# Designing a nanobody against a Microbacterium excisionase family protein

Our target is an excisionase family DNA binding protein from Microbacterium.

Target sequence: MTNTSTGKANADERRLLTPAEVAAKLGVTENALAIWRYYRRGPNFFKLGRAVRYDALEVEQFKEDNAQICRHDIRNLRRR

Starting nanobody, numbered sequentially along the chain: QVQLVESGGGLVQAGGSLRLSCAASGSISNIIAMGWYRQAPGKQREVVATSYFDGNINYADSVKGRFTISRDNDKNTVDLQMNNLKPEDTADYYCRAALLVSEGYYLNYWGQGTQVTVSS

Structure prediction before any mutation:
């Protein structure tokens, strides 16, 4: 994917996702996400101050990487 | 306005090494992530490695142990050391930078890409 354009518009705006937003996108609970963060599983995250935030591109990549896995079989999630 | 300039691509034999470099310039305050993505012909772009400003680093499983991302916040550069290259690493490699604009949004910038070709 390219976002290149002549001169000036080589950027796109993305949401900096909250755990609630990621949980909704993945069909899991926020508690499940918190557990994944503790065990270094699931989509990559970072801290902005005290707040946990997710990179939308990383969440999309995580979904694509795990597309072969049924949602109910989360034991096979990618490790970070 | 931000510009990302990649360098270091080229042709290399399998098992070899390359180092990619990317420099950000322009209005570069509030960078929260820099990294590398790649796209092979006929495939979707995929993450290779991302370095977040809080110290978190993400690598694709296929490159763990072979590739190392590093960032120099003073120069606003991000490098990707690629060792033990395989033909399946052949792709266009794109530098990416994310700049925070508000609590809920960031701007995502891409370089023009540099080609890496790994011959068997």
């Amino acid at each position: 994917m390219t976002n290149t354009s002549t001169g000036k518009a080589n950027a796109d705006e993305r949401r900096l996702l909250t755990p609630a937003e990621v949980a909704a996108k993945l069909g899991v609970t926020e508690n499940a996400l918190a557990i994944w963060r503790y065990y270094r599983r699931g989509p990559n995250f970072f801290k902005l101050g005290r707040a946990v935030r997710y990179d939308a591109l990383e969440v999309e990549q995580f979904k694509e990487d795990n597309a072969q896995i049924c949602r109910h079989d989360i034991r096979n999630l990618r490790r970070r | 306005q931000v510009q990302l300039v990649e360098s270091g691509g080229g042709l290399v034999q399998a098992g070899g090494s390359l180092r990619l470099s990317c420099a950000a310039s322009g209005s570069i305050s509030n960078i929260i992530a820099m990294g590398w993505y790649r796209q092979a012909p006929g495939k979707q772009r995929e993450v290779v490695a991302t370095s977040y400003f809080d110290g978190n680093i993400n690598y694709a499983d296929s490159v763990k142990g072979r590739f190392t991302i590093s960032r120099d916040n003073d120069k606003n550069t991000v490098d990707l050391q690629m060792n033990n290259l395989k033909p399946e690493d052949t792709a266009d490699y794109y530098c990416r930078a994310a700049l925070l604009v508000s609590e809920g949004y960031y701007l995502n910038y891409w370089g023009q890409g540099t080609q890496v070709t790994v011959s068997s």

Every structure we look at, and every rise, fall or tie in binding, is a computational estimate rather than a measurement.

## 1. Y105H

Our first step is in the binder's CDR3, where Y105 rests against the target's E13 and R15. Taken alone, the Y105H variant is predicted to bind about as tightly as the starting design. Histidine touches the same two residues, so a smaller ring seems to do the same job. We keep the starting sequence.

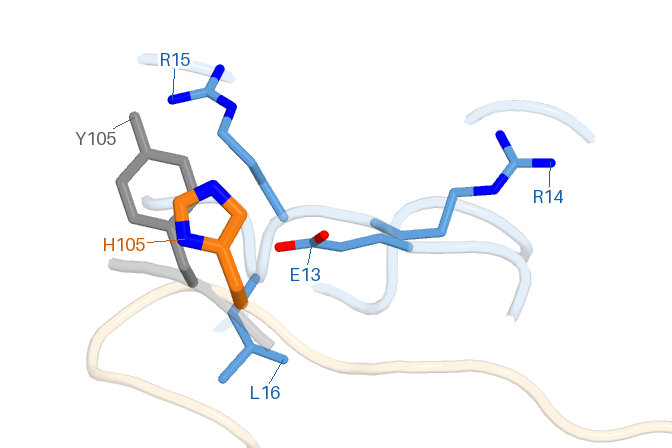
Y105H beside target residues E13 to L16, with the old side chain gray, the new one orange and the target blue. The close-ups each come from a single predicted structure, whose polar contacts are dashed; the text follows the consensus of the predictions, so the two can differ.

## 2. N58S

Over in CDR2, the binder's N58 lies against the target's N44 and E58, and hydrogen bonds to that glutamate. Upon the N58S change, the complex is predicted to form about as readily. Serine gives up the packing on E58 but keeps the hydrogen bond and the N44 contact, which apparently suffices. Asparagine stays.

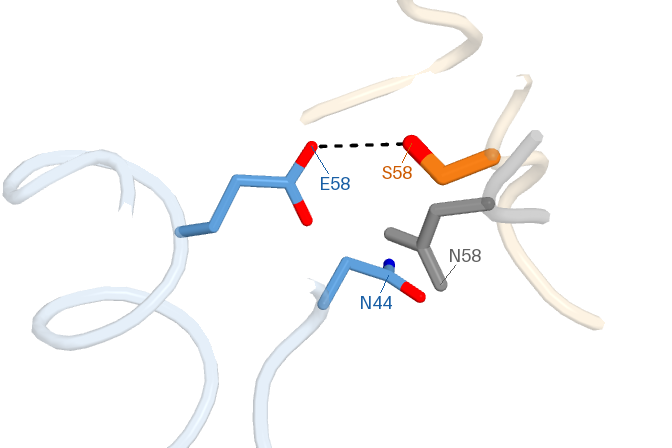
N58S with target residues N44 and E58.

## 3. L107F

Back in CDR3, the binder's L107 leans on the target's E13. What does L107F do to predicted binding? It moves neither up nor down. Phenylalanine reaches the target's D12 as well, but acidic neighbours probably offer little reward for extra hydrophobic surface. We leave the leucine.

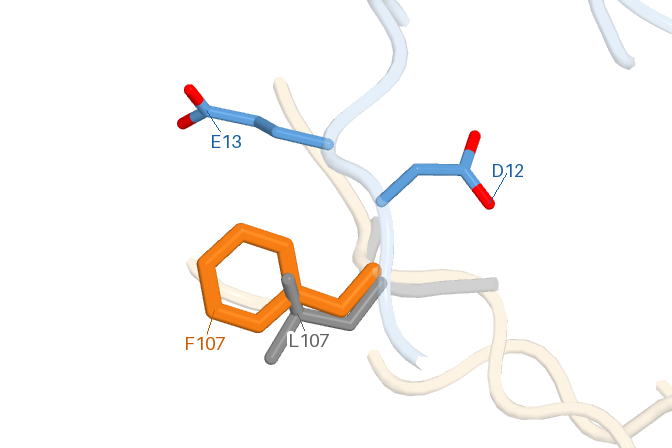
L107F with target residues D12 and E13.

## 4. T50K

The binder's T50, in CDR2, hydrogen bonds to the target's E58. The modelled interface for T50K is likely worse than that of the best design so far. You might expect lysine to pair with the glutamate, yet the variant has no reliable placement on the target. Perhaps the long chain cannot fit where a compact hydroxyl serves. We keep threonine.

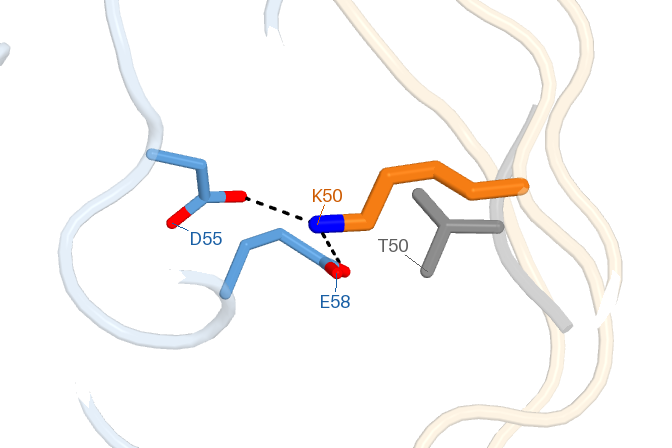
T50K with target residues D55 and E58.

## 5. I57T

Here we examine I57T, at a CDR2 position that makes no lasting contact with the target. Predicted binding is essentially unaffected. Threonine makes no lasting contact either, so the target presumably has little way to sense the swap. The change is set aside.

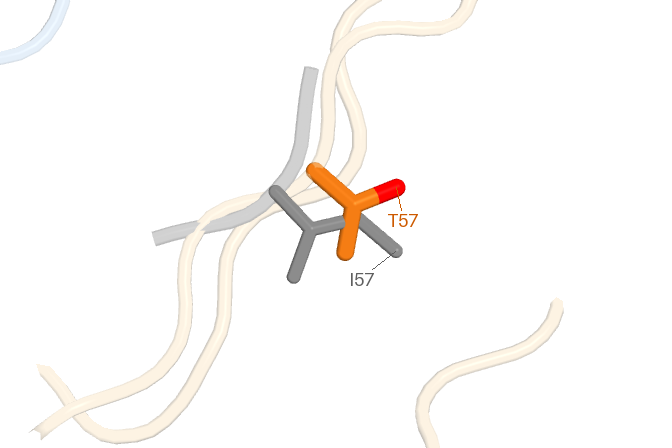
I57T, with no target residue near enough to be drawn.

## 6. G104Y

The binder's G104, in CDR3, makes a backbone-to-backbone hydrogen bond with the target's L16. Taken alone, the G104Y variant is predicted to bind more tightly than the best design so far.

That bond persists, and the ring shows no steady contact of its own. Elsewhere, the binder's Y106 now packs against the target's D55, while the binder's F53 leaves the target's L48. The contacts don't fully explain the gain, though replacing a flexible glycine may steady the loop. We carry G104Y forward.

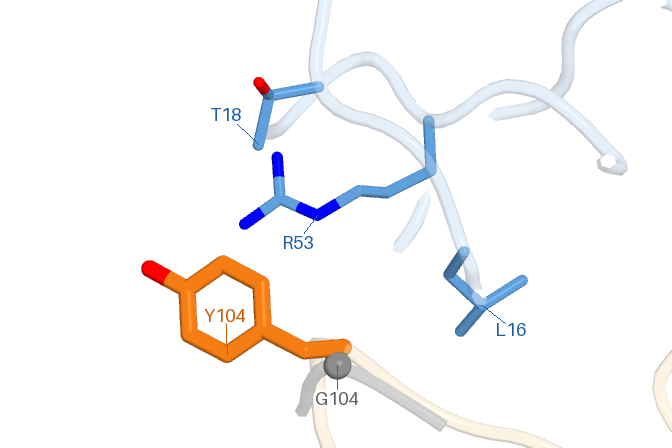
G104Y with target residues L16, T18 and R53.

## 7. N108G

Further along CDR3, the binder's N108 pairs its backbone with that of the target's D12. Upon the N108G change, the complex is predicted to form more readily.

The backbone bond remains while the neighbours rearrange. The binder's R96 moves its salt bridge from the target's D55 to D12, packs against the target's L57, and comes near the like charge of R14. The binder's Y52 also lets go of D55. One reading is that removing the side chain makes room for a better overall fit. N108G joins G104Y.

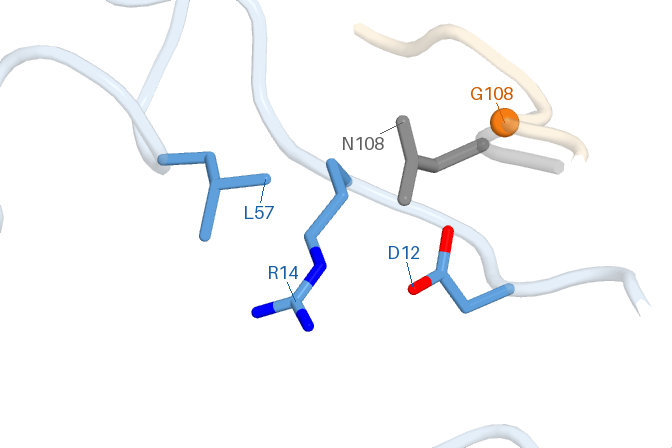
N108G with target residues D12, R14 and L57.

## 8. R96L

Now take that CDR3 arginine, which bridges to the target's D12, touches L57 and sits near R14. With R96L, the direction of predicted binding is sharply downward, and no dependable bound arrangement emerges. Leucine would remove the repulsion from R14 and might suit L57, but it cannot pair with an aspartate. The salt bridge probably outweighs the nearby like charge, and we keep arginine.

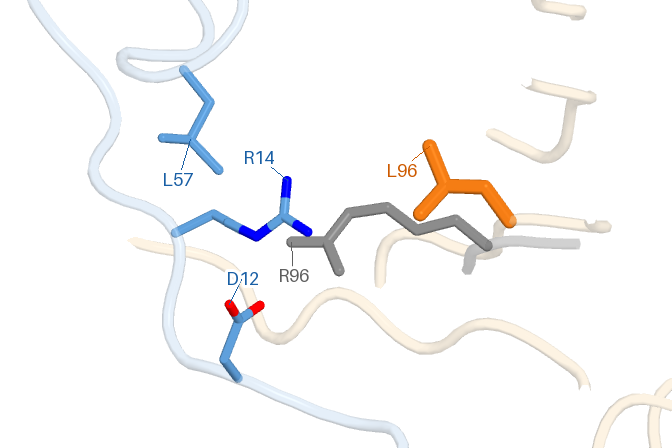
R96L with target residues D12, R14 and L57.

## 9. N58R

We return to the binder's N58, which at this step touches only the target's N44. The modelled interface for N58R is likely worse than that of the best design so far.

Arginine keeps that contact and hydrogen bonds to the backbone of the target's G42, and the binder's Y52 also reaches N44. These additions don't explain a decline. Possibly a long, charged chain is costly to pin down here. We drop the change.

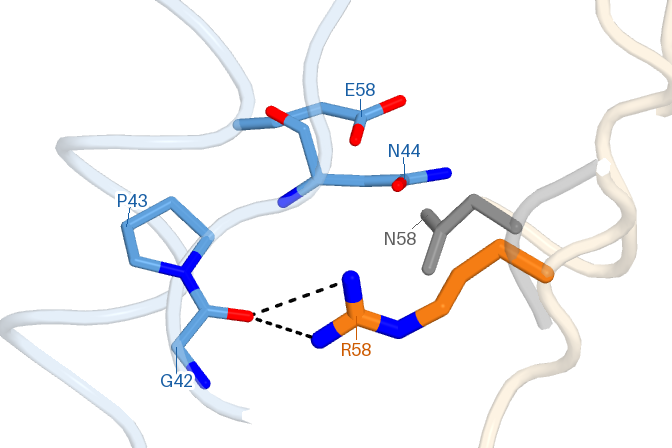
N58R with target residues G42, P43, N44 and E58.

## 10. N58Y

Here we examine N58Y, starting from the same asparagine and its lone contact with the target's N44. Predicted binding is enhanced.

Tyrosine lies against the target's R40, N44 and F45, and hydrogen bonds to the F45 backbone. The target's E58 also gains a hydrogen bond from the binder's Y37 and packing from T50. A rigid ring with a polar tip seems to cover this patch in a way that asparagine, serine and arginine do not. We carry N58Y forward with G104Y and N108G.

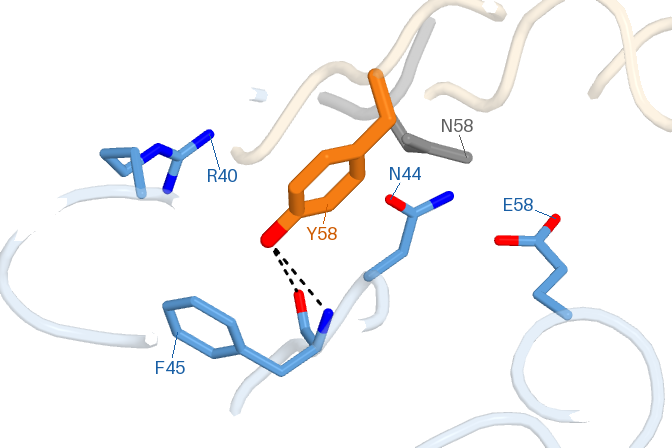
N58Y with target residues R40, N44, F45 and E58.

## 11. Y104L

By now the binder's Y104 packs on the target's T18, and makes backbone hydrogen bonds with R15 and L16. Taken alone, the Y104L variant is expected to bind far less tightly than the best design so far.

Leucine retains only the L16 bond. The binder's N56 picks up the target's F46, but I32 loses the target's L16, and Y37 and T50 lose their recent gains at E58. So simply replacing glycine is probably not the whole story, and the broad ring may help seat the loop. Tyrosine stays.

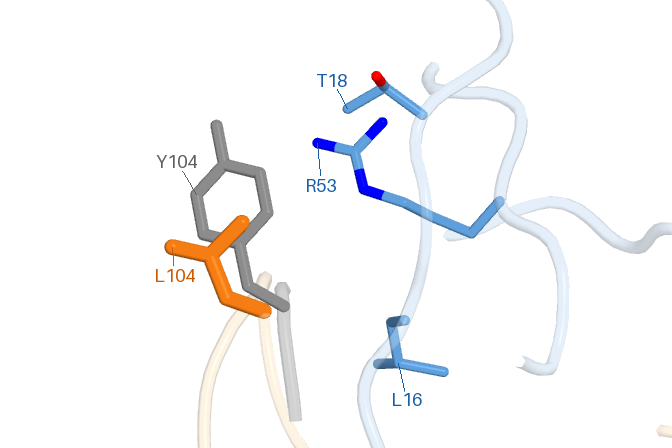
Y104L with target residues L16, T18 and R53.

## 12. G108D

The binder's G108 meets the target only through its backbone bond with D12. Upon the G108D change, the complex is predicted to form much less readily.

Aspartate keeps that bond, presses on the target's D12 and R14, and even makes a salt bridge with R14. However, the binder's R96 switches from D12 back to D55, and the binder's N56 loses its hydrogen bond to the target's R40. Crowding, with one acid beside another, may cost more than the new bridge returns. We keep glycine.

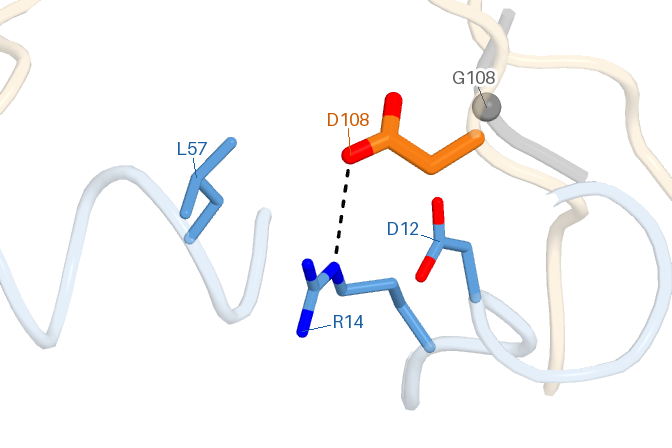
G108D with target residues D12, R14 and L57.

## 13. G108W

The next step is G108W, at the same glycine with its backbone bond to the target's D12. Predicted binding heads steeply downward.

Tryptophan preserves the bond, packs on the target's R14 and D55, and hydrogen bonds to D55. Meanwhile, the binder's R45 ends up near the like-charged R14, and the binder's I32 shifts from the target's L16 to L48. Glycine has now outdone asparagine, aspartate and tryptophan, which suggests that a side chain here disturbs the wider fit. Glycine remains.

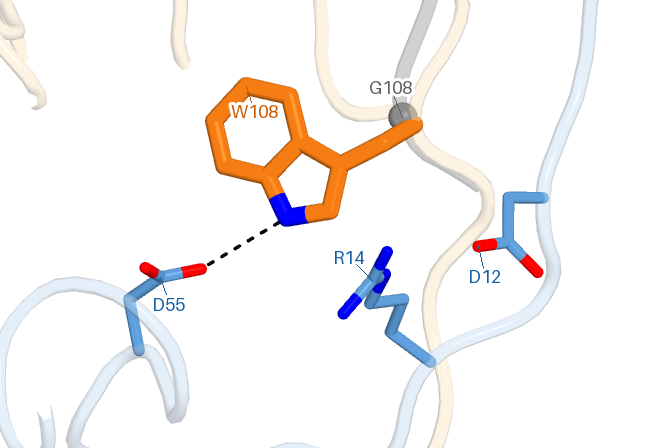
G108W with target residues D12, R14 and D55.

## 14. Y106W

The binder's Y106, in CDR3, pairs its backbone with the target's R14, nestles against R14, L16 and D55, and hydrogen bonds to D55. The modelled interface for Y106W is likely far worse than that of the best design so far.

Tryptophan keeps the backbone bond and packing, and adds the target's F46, but the D55 hydrogen bond is gone. The binder's Y58 also loses its bond to the target's F45. This site appears to suit tyrosine's size and hydroxyl, so we retain it.

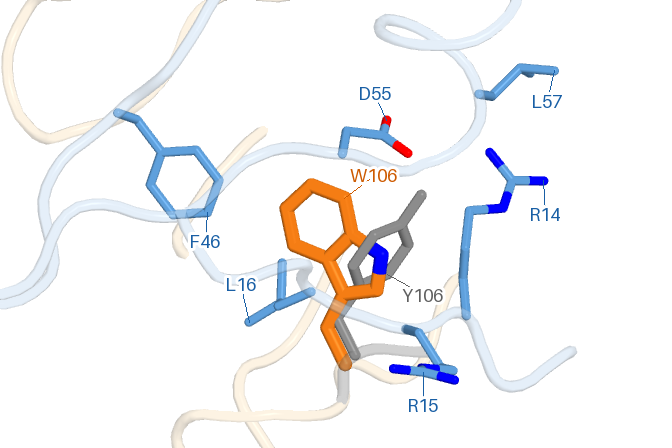
Y106W with target residues including R14, L16, F46 and D55.

## 15. Y52I

Here we examine Y52I in CDR2, where the tyrosine lies on the target's F46 and hydrogen bonds to E58. Predicted binding is greatly diminished.

Isoleucine touches the target's N44 and F46 but has no polar group to offer E58. The binder's A33 gains contact with F46, while D54 loses it. Hydrophobic contact alone seems a poor substitute for a ring with a hydroxyl. We keep tyrosine.

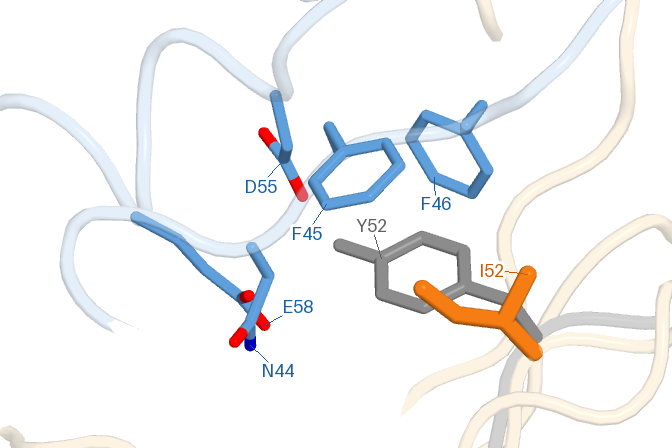
Y52I with target residues including N44, F46 and E58.

## 16. Y106P

Consider the binder's Y106 again, with its hydrogen bonds to the target's R14 and D55 and its packing on L16. Taken alone, the Y106P variant is predicted to bind far less tightly than the best design so far.

It yields no trustworthy placement, so we have only chemistry to go on. Like tryptophan, proline lacks the hydroxyl. It also has no backbone NH and restricts the chain, which could disrupt the pairing with the target's strand. Tyrosine stays.

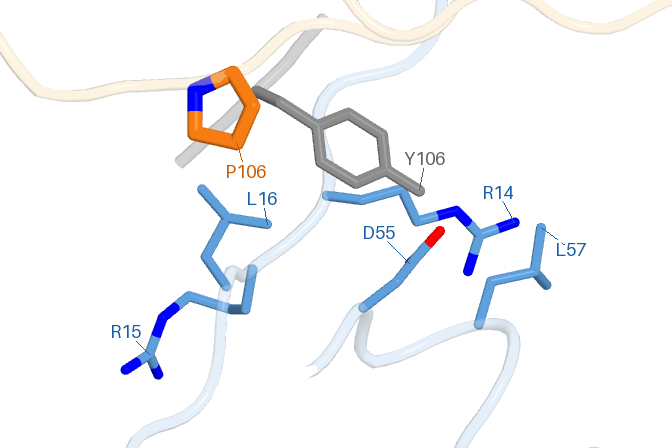
Y106P laid onto the earlier design's pose, with target residues including R14, L16 and D55.

## 17. Y105A

The binder's Y105 still rests on the target's E13 and R15. Upon the Y105A change, the complex is predicted to form about as readily.

Alanine only grazes the target from E13 to L16. Elsewhere, the binder's D54 gains packing on the target's K47, and W110 loses a hydrogen bond to D12. With histidine and alanine both tolerated, this ring probably contributes little. The change is not carried forward.

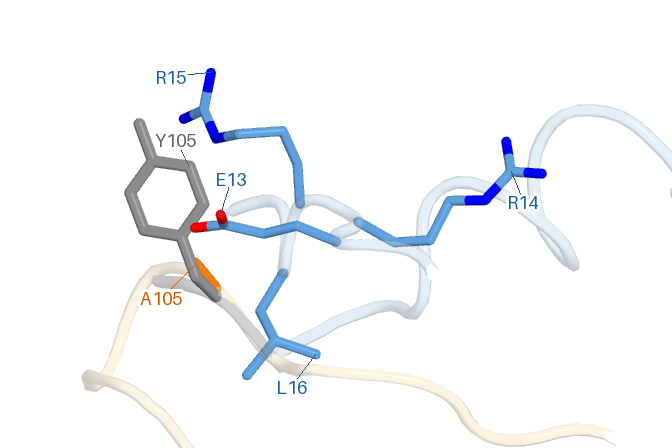
Y105A with target residues E13 to L16.

## What this target wants from a binder

The best design overall is N58Y/G104Y/N108G. It is predicted to bind far better than the start, and its modelled interface is a confident one.

Final sequence: QVQLVESGGGLVQAGGSLRLSCAASGSISNIIAMGWYRQAPGKQREVVATSYFDGNIYYADSVKGRFTISRDNDKNTVDLQMNNLKPEDTADYYCRAALLVSEYYYLGYWGQGTQVTVSS

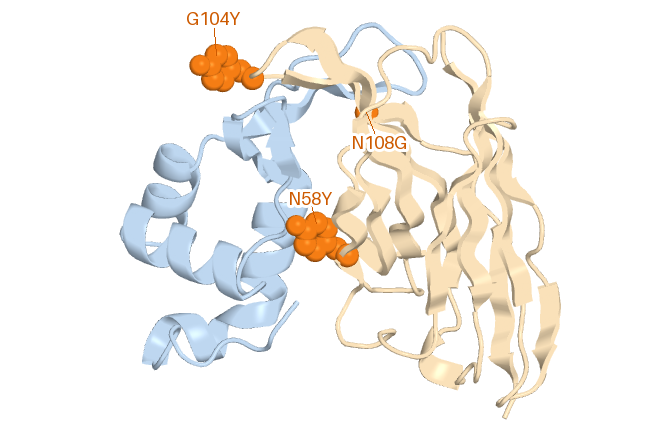
The whole final complex, with the target pale blue, the binder pale orange and the side chains that differ from the start as orange spheres.

So what do the predictions favor? First, they favor a CDR3 that runs along the target's strand, with binder positions 104, 106 and 108 pairing their backbones with the target's L16, R14 and D12. Along that stretch they prefer tyrosine at 104 to cover the target's T18, tyrosine at 106 to hydrogen bond with D55, and glycine at 108. They also favor arginine at binder position 96, bridging to the target's D12.

Second, they favor hydroxyl-bearing side chains in CDR2. The binder's compact T50 and aromatic Y52 both hydrogen bond to the target's E58, with Y52 also lying on F46. The binder's Y58 covers the target's R40, N44 and F45. Binder positions 57, 105 and 107 look more forgiving, at least for the changes tried.

The predictions argue against lysine at binder position 50 or arginine at 58, against aliphatic replacements at 52, 96 and 104, and against tryptophan or proline at 106. At 108, they disfavor every side chain tried, even one that brings a new salt bridge, so judge each added contact by what happens to the rest of the interface.